# Substitutions in a nanobody designed against a Leptospira tetratricopeptide repeat protein

Target sequence: MFRIAEEAYKDRRFYKAAESLRNFLVLYPGNSKKNRVLSLLKDCFLKLDRPEKALEVSLDLYKMEPTGEFGLESYLEAGRLLAKMGEIDQAKQIFSSICRQSYSRAMAEKAALEFSGIDLLSDGEESSPEGESCREK

Starting nanobody (both chains numbered sequentially): EVQLVESGGGLVQPGGSLRLSCTASGMTSSDNAMGWYRQAPGNQRELAATITSEGNTNYADSVKGRFTISRDKNTVYLQMNSLKPEDTAVYYCHLAEIPSLLDPEFYWGQGTQVTVSS

The predicted pose of the binder on its target:
Amino acid sequence: MFRIAEEAYKDRRFYKAAESLRNFLVLYPGNSKKNRVLSLLKDCFLKLDRPEKALEVSLDLYKMEPTGEFGLESYLEAGRLLAKMGEIDQAKQIFSSICRQSYSRAMAEKAALEFSGIDLLSDGEESSPEGESCREK
Amino acid sequence: EVQLVESGGGLVQPGGSLRLSCTASGMTSSDNAMGWYRQAPGNQRELAATITSEGNTNYADSVKGRFTISRDKNTVYLQMNSLKPEDTAVYYCHLAEIPSLLDPEFYWGQGTQVTVSS
């Protein structure tokens, strides 16, 4: 089943790939490939221009490893997706949360850049009324 | 109020073993991760091991194969085998509650000293 989804993905049949990956998650909920399945499912939804579905998957990936860099990368992607969808305040909340988790300097720096980038895109007068850093809540 | 009660630290020789335990009380979310981070003098606090409420584990590369994390409801255990001098650190129990994926809450224990001395 996972190989069927991978072949469909390689053939750019993203809807079929996503369907197969969802069926895999239902049939094998504790399988060791769960991270790979969810990652590929997220990519399928991005290819299908379904950012709301990709967001759901990104949050599921974060929930699986909320203290690891893989999970934090997925949470960062969730913030990027929210920003792309126009949910700026929610995106800032996510980037701020990652930034305050100083246990990964690399992830904190990525989140700080994303946080600052949103302020620049949101117009200087409204983007940061407090002049807040990503470490402030 | 969330409280984390730690036990099990101490002094051991290289190659020795210790078992840490931590019990969380006052939790408000069934979606969470518990485990340990550690901090040696002059270093940043770093991941040692965590386990989610669903049983997903995460280990630092430096402890894989030597440390085993397990969990029984709100109590988490870290079995530390084949201890090395570089494992010497204060080990902090950690709880990440995820009541909303947009605003997780993080809690820390007081820390317990683990010393591996030749």

All structures and binding changes were computed from modelled interfaces, and none was measured.

## T50I + I98H

Following T50I + I98H, the nanobody was predicted to bind less tightly than the starting design, which remained the current lead. In the lead, T50 in CDR2 grazed target T67, and I98 in CDR3 packed against target P66. The variant could not be placed reliably. A polar histidine may have suited the proline ring less well, but the two substitutions were not separated.

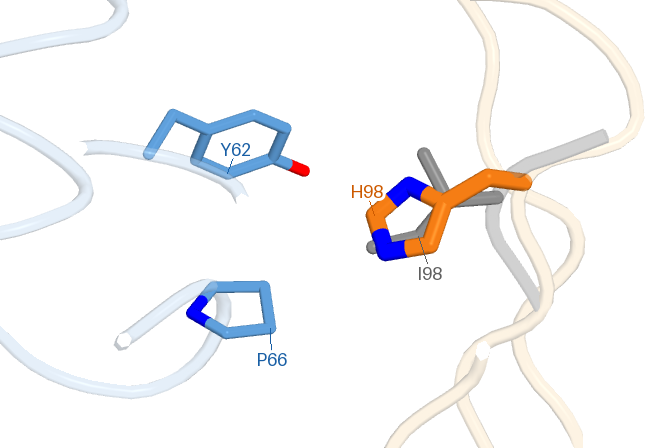
I98H overlaid on the earlier pose near target Y62 and P66, with the old side chain gray, the new one orange and target residues blue. Each close-up shows one of several predicted models, with close polar atoms joined by dashes; only those that persist from model to model count as bonds in the text.

## P104D

P104D reduced predicted binding and was not kept. The CDR3 proline had rested against target S97, whereas the aspartate variant had no dependable pose. Proline restricts the backbone, so its replacement may have loosened the loop while also putting a charge at a packing site.

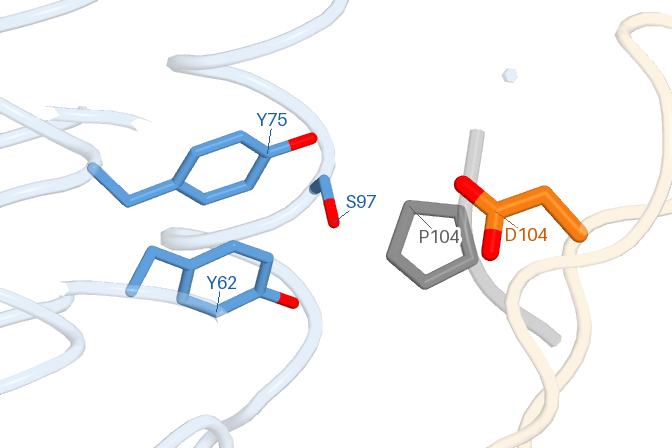
P104D overlaid on the earlier pose near target Y62, Y75 and S97.

## A96V + L102Y

For A96V + L102Y, the predicted consequence was a large gain in binding, and this design became the current lead. Both sites lie in CDR3. V96 packed against target T67, which alanine had only brushed. Y102 kept the leucine's contacts with target Q90 and I94 and also reached L82 and Q93. Binder P104 gained packing on target Y75, and binder F106 on target S97. The larger side chains probably filled the interface better, although their separate contributions were unknown.

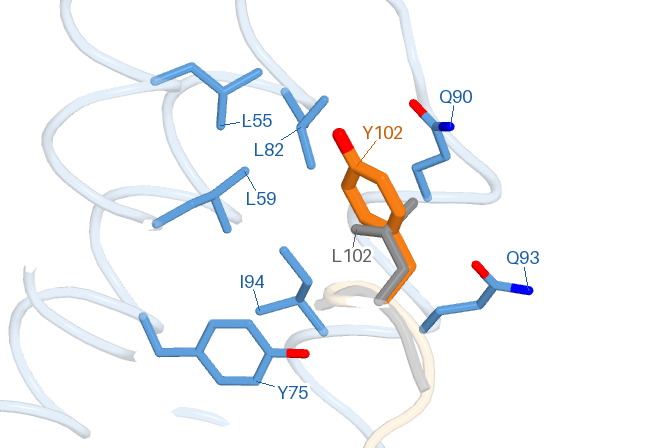
L102Y with target L55, L59, Y75, L82, Q90, Q93 and I94.

## A33F + P104W

A33F + P104W gave much weaker predicted binding, and the lead stood. A33 in CDR1 had packed against target P66, and P104 against target Y75 and S97. No reliable pose emerged with the aromatic replacements, either of which may have been too bulky.

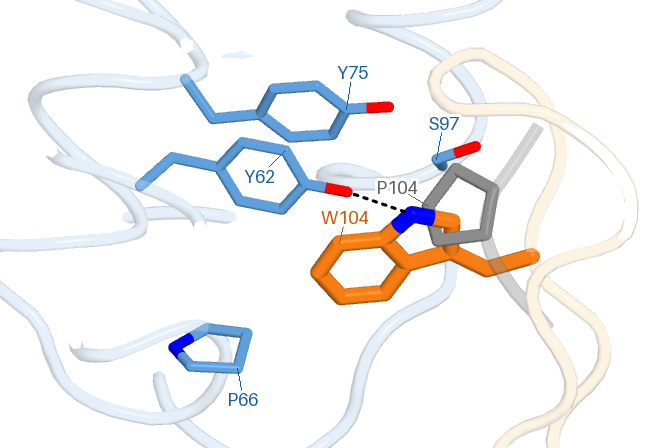
P104W with target Y62, P66, Y75 and S97.

## D103N

Put simply, D103N left predicted binding about where it was, and it was not adopted. In the lead, this CDR3 aspartate lay at the margin of target Y75, S97 and R100. Asparagine formed a hydrogen bond to target K137 without evident benefit, suggesting that the negative charge was dispensable here.

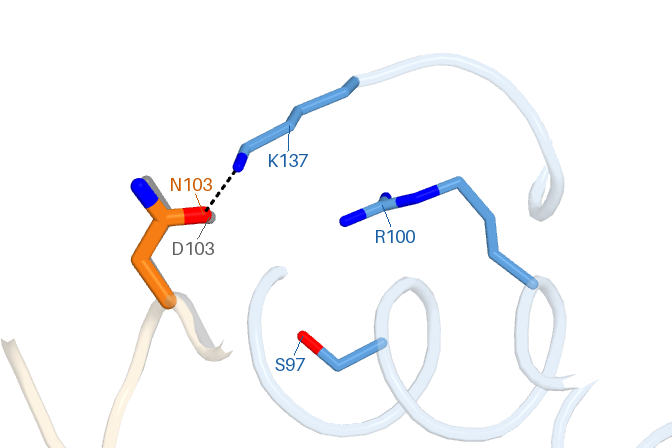
D103N with target S97, R100 and K137.

## Y102F + P104Y

With Y102F + P104Y, the current lead remained by far the better predicted binder. Y102 had covered target L82, Q90, Q93 and I94, while P104 met target Y75 and S97. The variant's placement was uncertain. Because the proline was also replaced, the result did not establish a role for the Y102 hydroxyl.

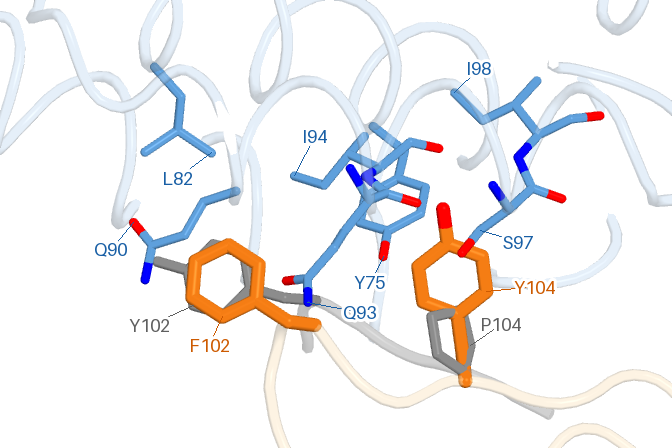
Y102F + P104Y overlaid on the earlier pose near target Y75, L82, Q90, Q93, I94, S97 and I98.

## A33T + L101F

After A33T + L101F, the nanobody was expected to bind less tightly, and the pair was dropped. T33 still packed against target P66. In CDR3, F101 retained the backbone hydrogen bond to target Y75 and the packing on L59, but lost the leucine's contacts with Y62 and K63. Binder Y37, in the framework, also lost its hydrogen bond to the target T67 backbone. New contacts, including a hydrogen bond from binder Y102 to target Q90, apparently did not compensate.

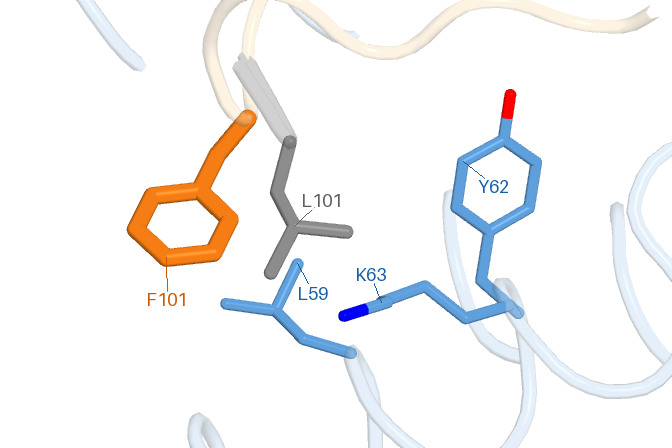
L101F with target L59, Y62 and K63.

## D31E + L101F

D31E + L101F sharply reduced predicted binding and left the lead in place. In CDR1, the longer E31 packed and formed a salt bridge with target K63, which D31 had scarcely reached. F101 again lost target Y62 and K63, and binder F106 lost target S97. The ring may have fitted poorly, but these contacts did not explain the size of the decline.

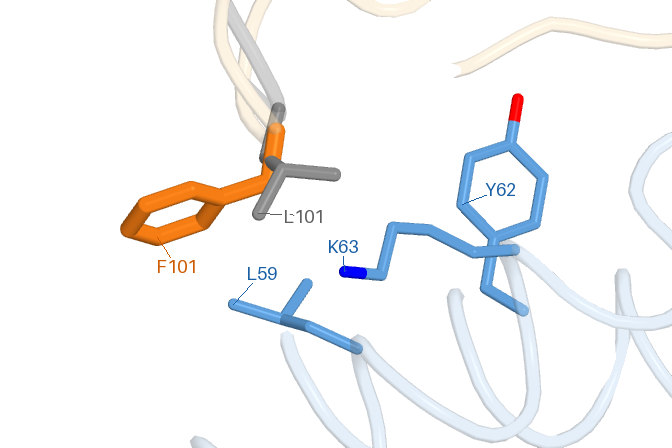
L101F beside target L59, Y62 and K63.

## L101F + P104I

The modelled consequence of L101F + P104I was a loss of binding, so neither was retained. This time F101 preserved all the leucine's contacts, while I104 kept target Y75 but lost S97. Removing the proline may have mattered, although a cost from F101 could not be excluded.

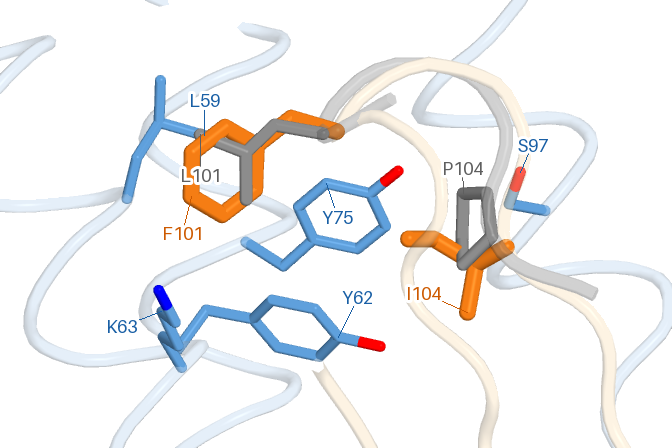
L101F + P104I with target L59, Y62, K63, Y75 and S97.

## D31I + Y102L

D31I + Y102L yielded weaker predicted binding, and the lead was unchanged. I31 made no persistent contact, where D31 had grazed target K63. Restoring leucine at binder position 102 kept target Q90 and I94 but gave up L82 and Q93. Binder Y37 lost target T67, and binder P104 lost target Y75. This was consistent with a benefit from the broader tyrosine, though D31I may have contributed.

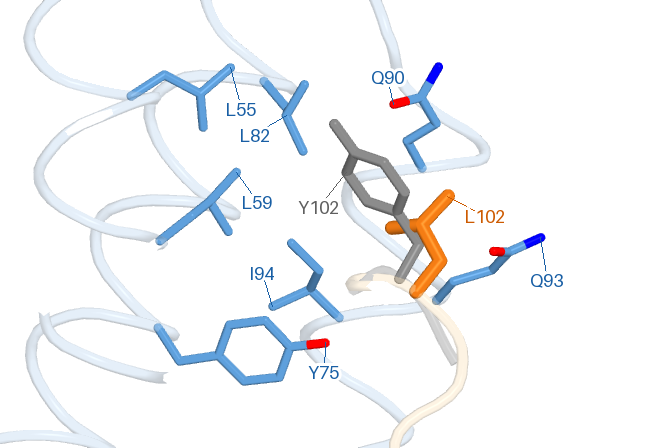
Y102L with target L55, L59, Y75, L82, Q90, Q93 and I94.

## H94N

H94N made the nanobody adhere more tightly in the model and was carried into the current lead. At the base of CDR3, histidine had packed against target T67. Asparagine instead packed against target Y103 and formed a hydrogen bond to it. Binder V96 and F106 also gained packing on that tyrosine, while binder Y37 lost packing on target T67 and F106 left target S97. The smaller amide plausibly let its neighbours close around the target ring.

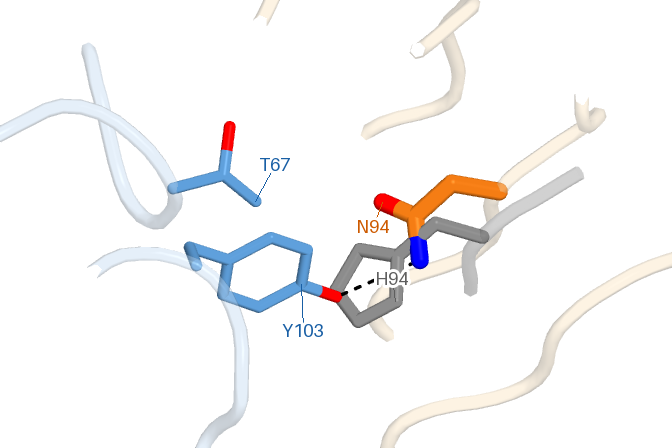
H94N with target T67 and Y103.

## L101F + Y102S

Against L101F + Y102S, the current lead was the far stronger predicted binder and was retained. L101 had contacted target L59, K63 and Y75, and Y102 had packed against target Q90, Q93 and I94. The variant lacked a trustworthy pose. Serine was probably too small to cover the tyrosine's patch, and F101 may have added to the cost.

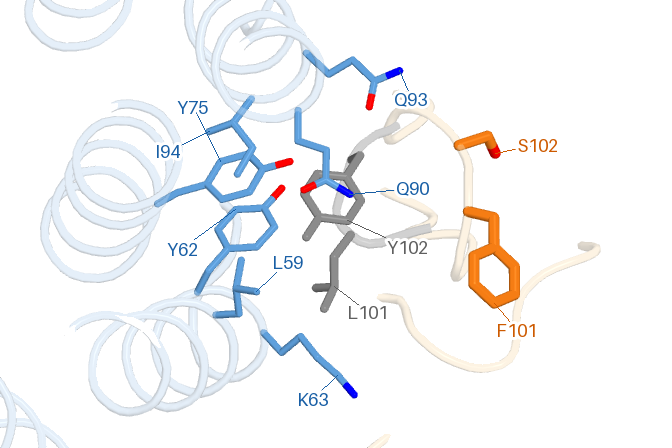
L101F + Y102S overlaid on the earlier pose near target L59, Y62, K63, Y75, Q90, Q93 and I94.

## D103F + P104N

Following D103F + P104N, predicted binding fell steeply, and the design was set aside. F103 packed against target K137, where aspartate had made only marginal contacts elsewhere. N104 exchanged the proline's packing on target S97 for hydrogen bonds to Y62 and S97, and binder E105 gained a salt bridge with target K137. These added contacts did not explain the outcome, which may have reflected lost loop rigidity.

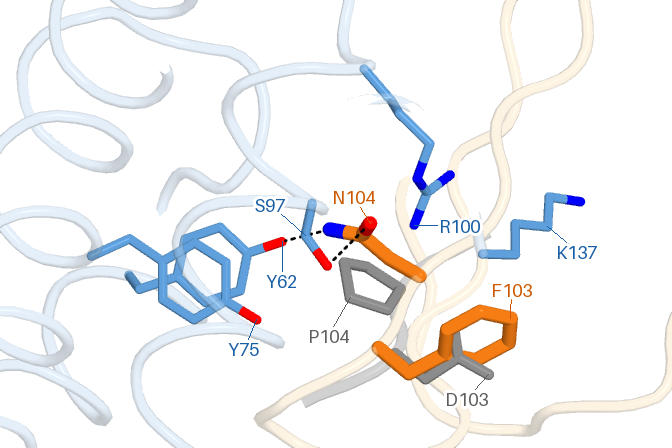
D103F + P104N with target Y62, Y75, S97, R100 and K137.

## T52F + P104A

T52F + P104A greatly lowered predicted binding and was not carried forward. T52 in CDR2 had lightly touched target K63, M64 and P66, and P104 had packed against target S97. The variant's pose was unresolved. Crowding by phenylalanine, loss of the proline, or both could have been responsible.

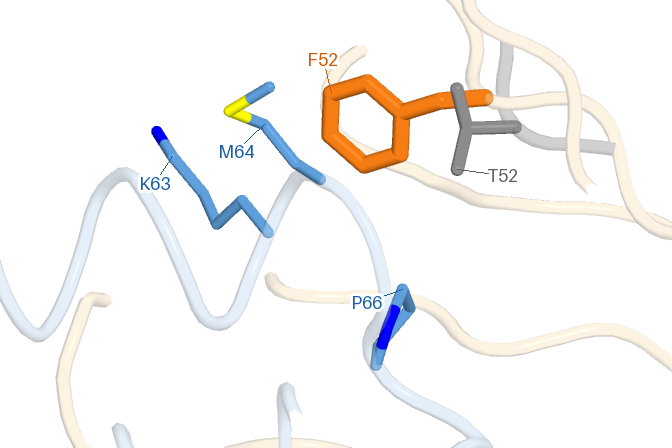
T52F with target K63, M64 and P66.

## N58R + L101I

N58R + L101I brought a gain in predicted binding and became the current lead. In CDR2, N58 had formed a hydrogen bond to target E65. The longer, positively charged arginine packed against E65, formed a salt bridge with it and reached target T67 with a hydrogen bond. I101 kept the leucine's contacts and added target Y62, while binder I98 lost target P66. Charge pairing and better aliphatic packing were both plausible causes, but neither was isolated.

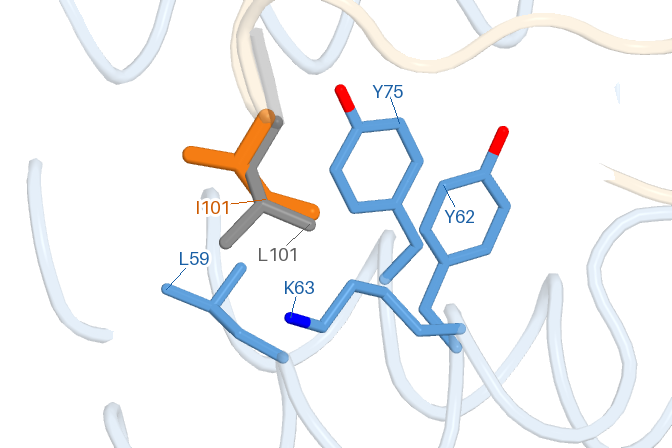
L101I with target L59, Y62, K63 and Y75.

## N58R + H94N + A96V + L101I + L102Y

The best design combined these substitutions. It had a confidently modelled interface and was predicted to bind far better than the starting nanobody.

Final sequence: EVQLVESGGGLVQPGGSLRLSCTASGMTSSDNAMGWYRQAPGNQRELAATITSEGNTRYADSVKGRFTISRDKNTVYLQMNSLKPEDTAVYYCNLVEIPSIYDPEFYWGQGTQVTVSS

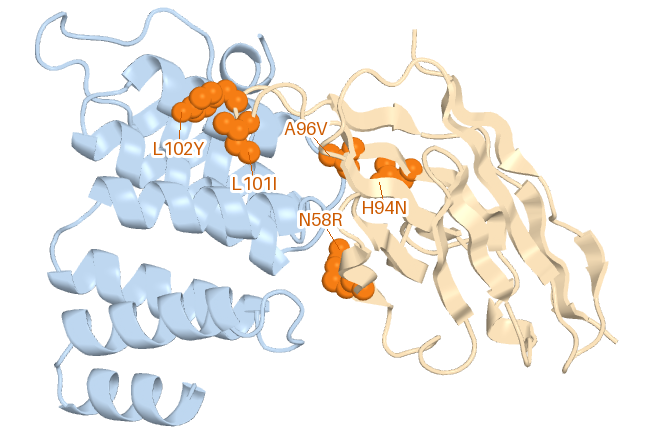
The final complex, with the target pale blue, the binder pale orange and side chains that differ from the start as orange spheres.

## Preferences of the target

Against the target's helices, the predictions favored hydrophobic packing by CDR3: an aliphatic residue at binder position 101 for target L59, Y62 and K63, with its backbone bonded to Y75, and tyrosine at binder position 102 for target Q90, Q93 and I94. They also favored proline at binder position 104, against target Y75 and S97.

At the target's loops, the predictions favored a small amide at binder position 94, with binder Y37, V96, F106 and W108 surrounding target Y103. Binder A33 and V96 supplied compact side chains for target P66. Opposite charges paired binder R58 with target E65 and binder D31 with target K63.

The predictions argued against replacing binder P104, introducing phenylalanine at position 101 or shrinking Y102. Every such design fared worse, although only P104D was tested alone. Added salt bridges or hydrogen bonds did not by themselves ensure better predicted binding, and new contacts with target K137 accompanied no gain.